The target is the EscF/YscF/HrpA family type III secretion system needle major subunit from Hyphomicrobiales.

Target sequence: MDFGSITSSIGQSVAQSERNVRERMATMNPDDTVDQLRFQLSMSKHTTLLNLNSTIIKAVHDALNGIIRNIA

Starting minibinder sequence: SPELYAIVLKAVNEVLKNGELSREVGQEGYSKFMRRIEESDSEAEKILLRRTYQPRMRLLAPIAPLVRQMHAVANGNQ

Modelled complex:
């Protein structure tokens, strides 16, 4: 298992949330308040997953560098 | 050390997959680390490995709660 496999696993949730946002944008009735709220929630979920993905990748990178540097 | 590197990658993958380090994977890593210590010819290396095990494994601690939060958000806790 390498770093590339780790980052691919993390990114799958982000990709799914992006597809969910695109689907809601394409199917929503913009005059329907409930549809507007559901779209805003899916955008918020996507933004949260983007931030978590970036934070997790950084934490993994820091841990690998810290552990590997000291082992060698 | 390719062996110790593999242990670390296995632990990171377990945390990323499950949001926690399983008891089995954690115990395997500890056992391999302790075997490396026992097999070393160098007292300086043994001392270094013993002193650094906890700080090294603590670098993994922030990852698990973040992964659990990601899984909770992804599963539609809205």
């Amino acid at each position: 298992m390498d770093f590339g496999s780790i980052t691919s696993s993390i990114g799958q949730s982000v990709a799914q949330s992006e597809r969910n946002v695109r689907e809601r944008m394409a199917t929503m009735n913009p005059d329907d308040t409930v549809d507007q709220l559901r779209f805003q929630l899916s955008m918020s979920k996507h933004t949260t997953l983007l931030n978590l993905n970036s934070t997790i990748i950084k934490a993994v990178h820091d841990a690998l560098n810290g552990i590997i540097r000291n082992i060698a | 050390s390719p062996e110790l590197y593999a242990i670390v990658l296995k632990a990171v993958n377990e945390v990323l997959k499950n949001g926690e380090l399983s008891r089995e994977v954690g115990q395997e890593g500890y056992s391999k680390f302790m075997r490396r210590i026992e097999e070393s010819d160098s007292e300086a290396e043994k001392i270094l490995l013993r002193r650094t095990y906890q700080p090294r494994m603590r670098l993994l601690a922030p990852i698990a709660p973040l992964v659990r939060q990601m899984h909770a958000v992804a599963n539609g806790n809205q």

All structures and binding outcomes here are computed, and none has been measured.

Introduced into the starting binder, L9→R and M70→I produce a predicted loss in binding. One swap puts a charge in place of a hydrophobic side chain in helix 1, and the other exchanges a flexible methionine in helix 3 for a branched residue. Neither the start nor the mutant can be placed reliably on the target, so contacts cannot explain the difference. The start remains the current lead.

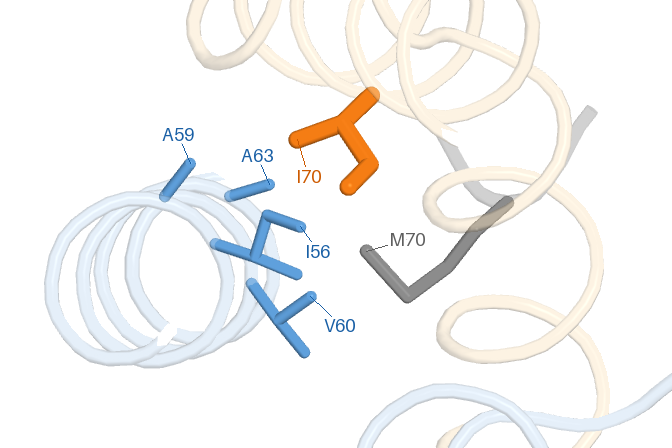
Binder swap M70→I with target I56, A59, V60 and A63, the old binder overlaid on the new pose (old side chain gray, new one orange, target residues blue). Dashes in these pictures mark polar contacts in a single prediction; the text follows the consensus of the predictions, so the two can differ.

The Y5→I, L16→F mutant shows poorer binding in the model. Helix 1 loses an aromatic ring at one position and acquires one at another, but with the docking still uncertain, neither swap can be tied to a contact.

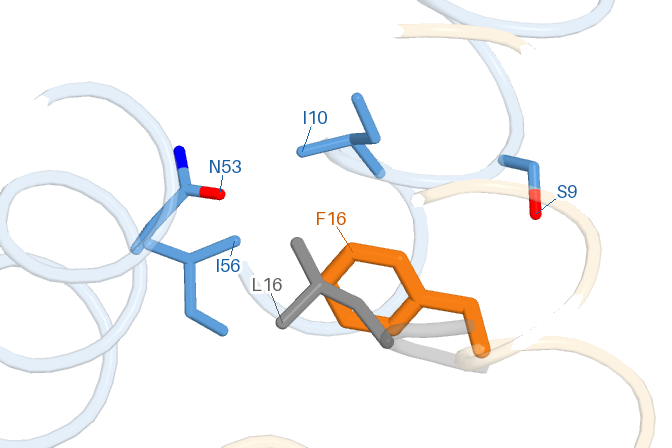
Binder swap L16→F with target S9, I10, N53 and I56, the old binder superimposed on the new pose.

The A74→F mutant is predicted to bind less avidly than the current lead. Late in helix 3, a methyl group becomes a bulky ring. The position may prefer a small residue, although there is no dependable pose to confirm this.

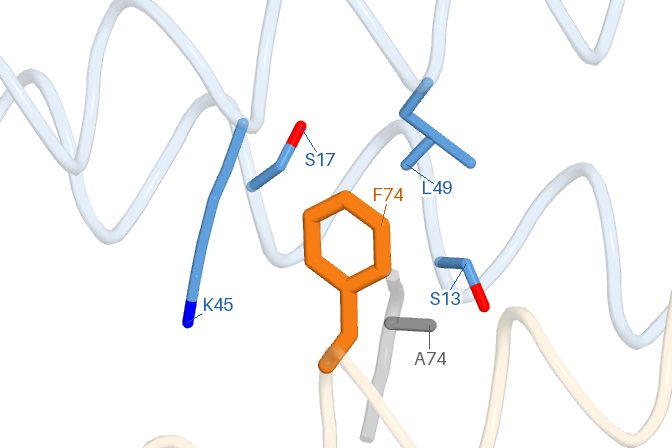
Binder swap A74→F with target S13, S17, K45 and L49.

With L59→E and M70→L, the binder is expected to grip the target worse. Both swaps lie in helix 3. Replacing leucine with an acid is the more drastic change, but the binding mode is unresolved and the two effects cannot be separated.

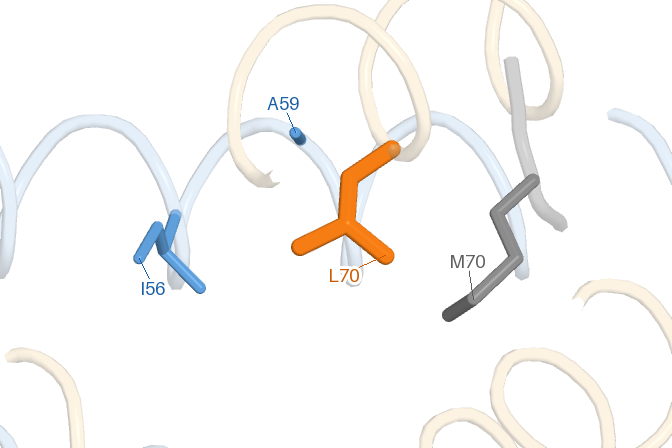
Binder swap M70→L with target I56 and A59, the old binder overlaid on the new pose.

As I read the prediction, Y5→V with M70→L is a loss for binding. Position 5 again trades its ring for a smaller, branched side chain, which hints that the ring is useful. That inference is weak, since each case involves a second swap and an uncertain pose.

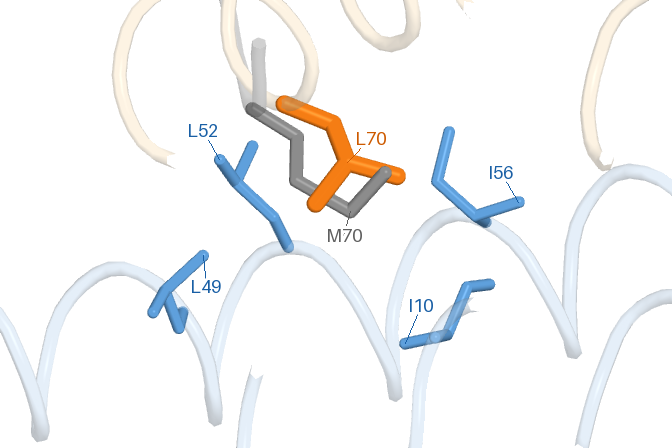
Binder swap M70→L with target I10, L49, L52 and I56.

Introduced into the current lead, L9→P and N13→F lower the computed binding. No trustworthy contacts are available. Proline lacks the backbone amide hydrogen that a helix relies on, so it may distort helix 1 and obscure whatever the phenylalanine does.

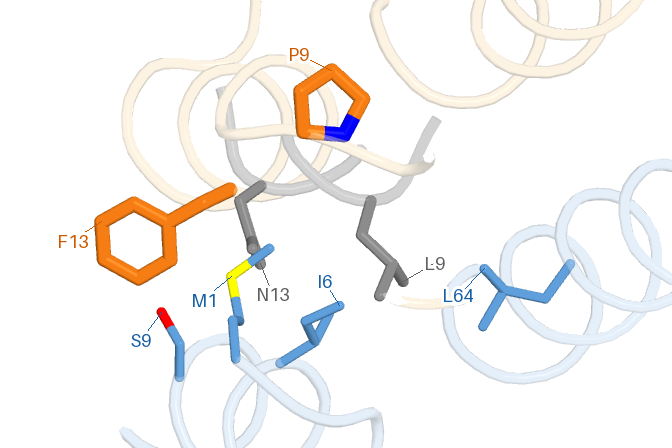
Binder swaps N13→F and L9→P with target M1, I6, S9 and L64.

The V8→K, L66→V mutant shows weaker predicted binding. It adds a charge to helix 1 and shortens a hydrophobic side chain in helix 3. Reduced hydrophobic packing is a plausible cause, though the complex is too poorly defined to show it.

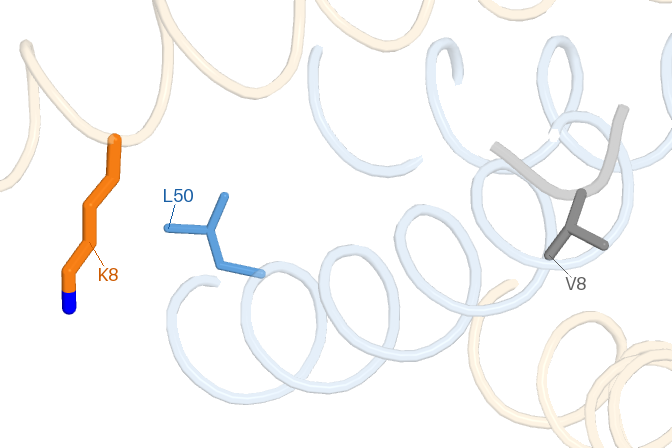
Binder swap V8→K with target L50, the old binder superimposed on the new pose.

The A74→R mutant is expected to bind less avidly than the current lead. Its placement is also uncertain, but a long cation and an aromatic ring have now each fared worse than alanine here, suggesting that size is the shared problem.

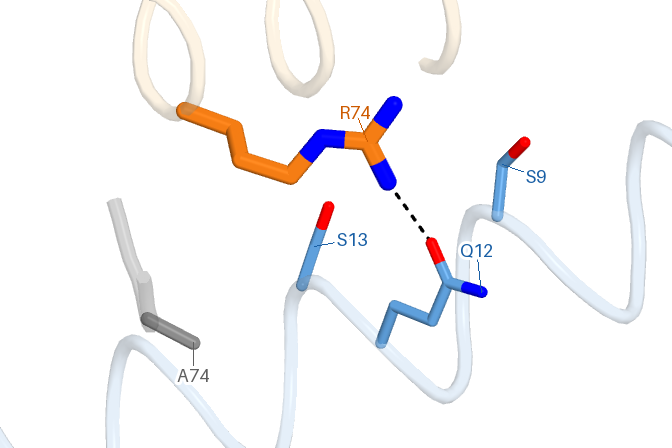
Binder swap A74→R with target S9, Q12 and S13, the old binder overlaid on the new pose.

With N18→G and M70→L, the modelled grip on the target weakens. Glycine may loosen helix 1, although no reliable contacts account for the result. M70→L has appeared in three poorer mutants, always with a partner, so its own effect remains unknown.

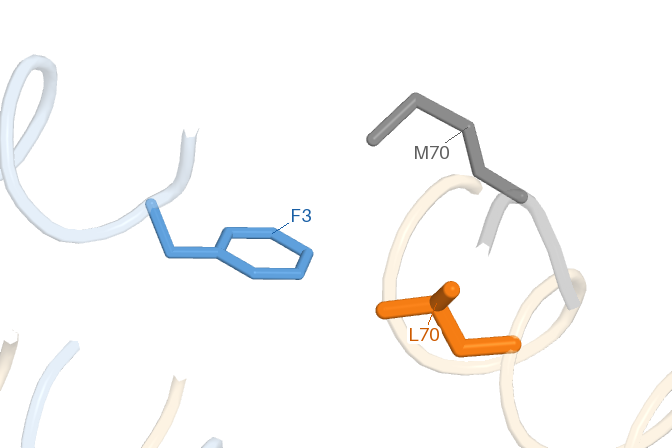
Binder swap M70→L with target F3, the old binder superimposed on the new pose.

I take M70→D to be a predicted loss for binding. This mutant isolates position 70, replacing a long nonpolar side chain with a short acid that is less suited to helices. Either property could matter, and the docking is too uncertain to distinguish them. The starting sequence is still the current lead.

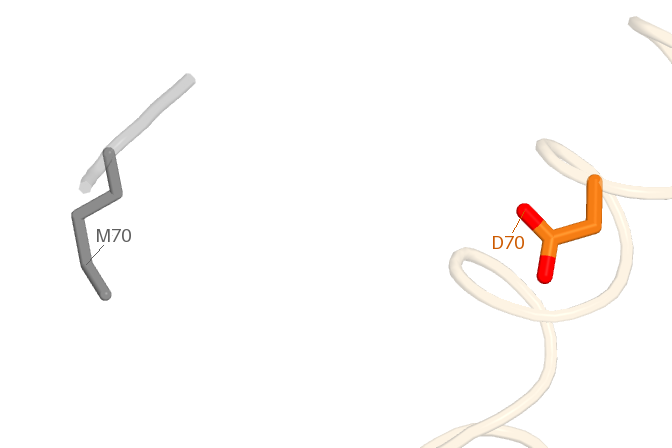
Binder swap M70→D, the old binder overlaid on the new pose, with no target residue near enough to draw.

Introduced together, N13→K and P62→K produce a predicted gain in binding. The binder now adopts a credible pose, in which K13 of helix 1 rests against target M1, presumably through the hydrocarbon part of its side chain. K62 has no persistent target contact, but removing a proline may make helix 3 more regular. Neither swap can be credited alone, and both pass into the current lead.

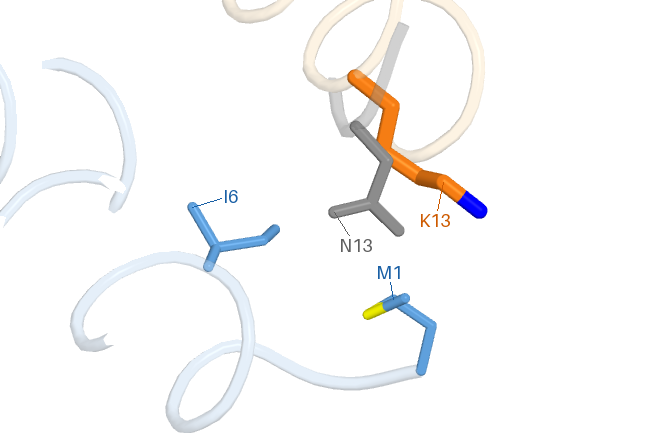
Binder swap N13→K with target M1 and I6.

The F33→V, L59→F mutant shows poorer computed binding. Position 33, in helix 2, makes no lasting contact with the target in either form. Binder F59 keeps the leucine's contacts with target D62 and A63 and adds target A59, while binder I63 loses target V60. The larger ring may disturb neighboring packing, or the valine may support the binder's fold less well. Neither swap is kept.

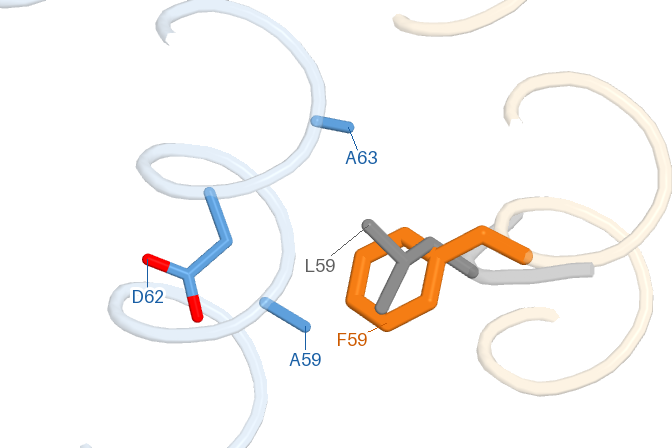
Binder swap L59→F with target A59, D62 and A63.

The L4→Y, L48→I mutant is predicted to bind less avidly than the current lead. Binder L4, in helix 1, lies against target I71, and binder L48, in helix 3, just grazes target N70. Neither replacement holds a steady contact, which suggests that leucine's shape fits this end of the target better. Both leucines stay.

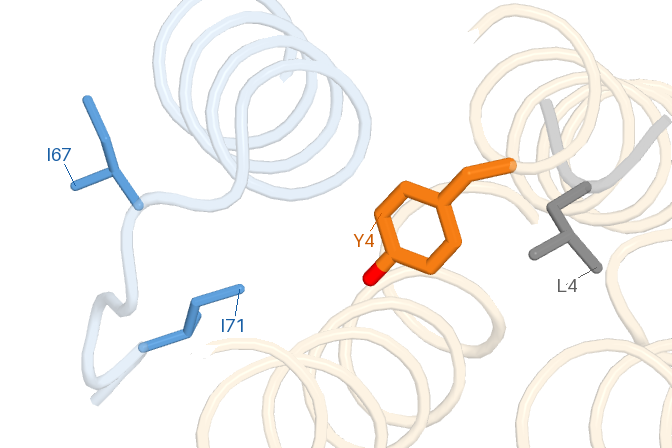
Binder swap L4→Y with target I67 and I71.

With S1→W and R36→Y, the binder grips the target worse in the model. At the binder's N-terminus, tryptophan retains the serine's contact with target I71 and adds target N70, while position 36 in helix 2 has no steady target partner before or after. Binder L4 and Y5 gain contact with target I67, and binder R56 with target A63. However, binder L59 loses target D62 and A63, and binder I63 loses target V60. The new contacts may not repay this loss along helix 3, and the current lead stands.

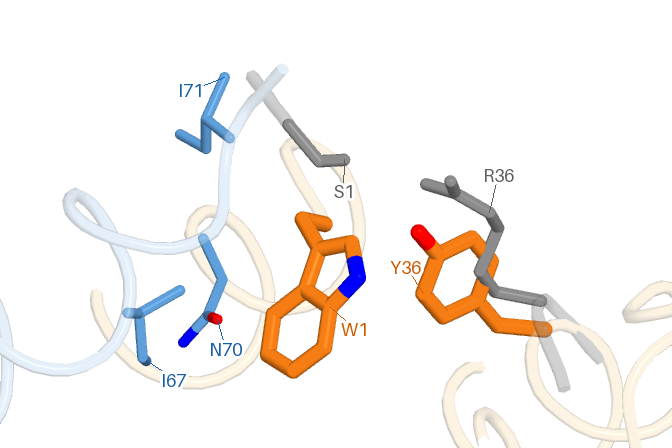
Binder swaps S1→W and R36→Y with target I67, N70 and I71.

On my reading, P55→D is a predicted gain for binding. Neither residue engages the target consistently, yet binder Y5 now meets target M1, and binder M70 meets target L49. The benefit therefore appears indirect, perhaps because helix 3 seats better without the proline. D55 joins the current lead.

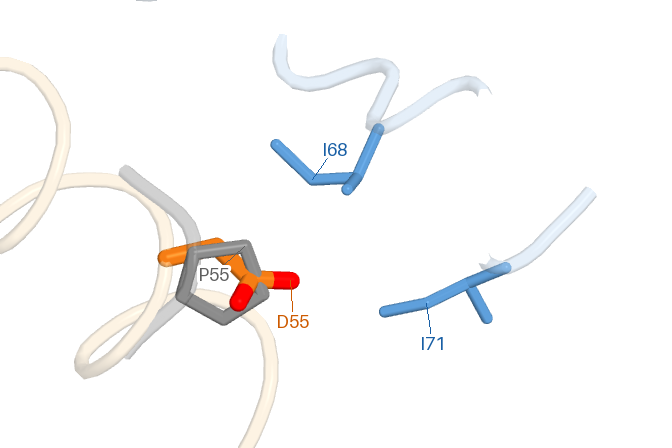
Binder swap P55→D with target I68 and I71.

Introduced into the current lead, Y5→F and R56→L produce a large predicted gain in binding. Binder Y5 touches target M1 and L64, whereas F5, lacking the hydroxyl, touches target M1 and I68. In helix 3, R56 hydrogen-bonds to the backbone of target A63 and lies against target A63 and G66, whereas L56 rests on target I67. Both replacements plausibly suit this nonpolar patch better, though their separate contributions are unknown. Elsewhere, binder S1 gains a backbone-to-backbone hydrogen bond with target I71, binder V8 reaches the same residue, and binder L16 reaches target T7. Binder V12, I63 and V67 give up contacts with target V60, A59 and I56, respectively. Both swaps are retained.

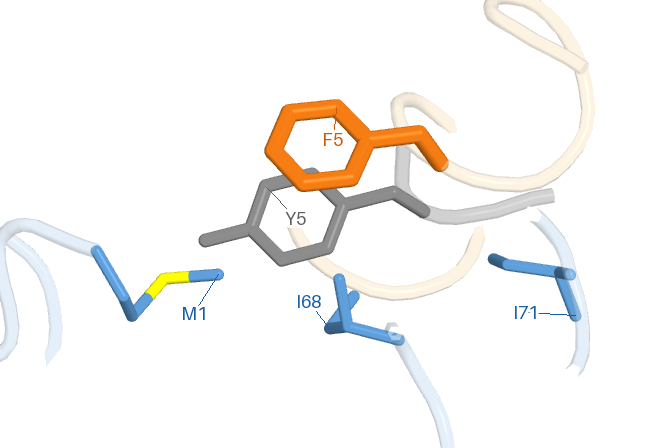
Binder swap Y5→F with target M1, I68 and I71, the old binder superimposed on the new pose.

The best design overall thus carries Y5→F, N13→K, P55→D, R56→L and P62→K. It has a confidently modelled interface and is predicted to bind far better than the start.

Final sequence: SPELFAIVLKAVKEVLKNGELSREVGQEGYSKFMRRIEESDSEAEKILLRRTYQDLMRLLAKIAPLVRQMHAVANGNQ

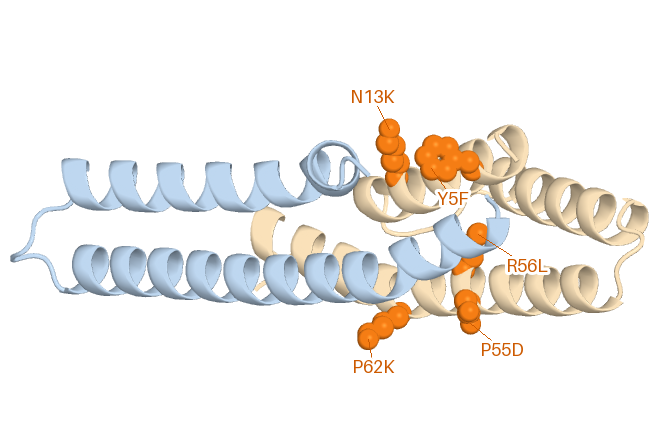
The whole final complex, with the target pale blue, the binder pale orange and the side chains that differ from the start as orange spheres.

For this target, the predictions favor a largely hydrophobic face built from binder helices 1 and 3. On helix 1, aliphatic L4 and V8 cover target I71, assisted by F33 from helix 2, and the ring of F5 meets target M1 and I68. Binder L9, K13 and L16 gather around target I6. On helix 3, L56 covers target I67, while aliphatic L59, I63 and L66 follow the target surface from A63 to I56. The flexible binder M70 lies among target I10, L49, L52, N53 and I56. Hydrogen bonds border this face, including those from binder S1 and T52 to target I71 and N70, respectively, and between the backbone of binder A74 and target K45.

The predictions also favor a helix 3 without proline at position 55, and possibly at 62. Single swaps argue against bulky residues at binder position 74 and aspartate at 70. Paired swaps argue more tentatively against charges at 8, 9 and 59, proline at 9, smaller branched residues at 5, and aromatic rings in place of the leucines at 4, 16 and 59.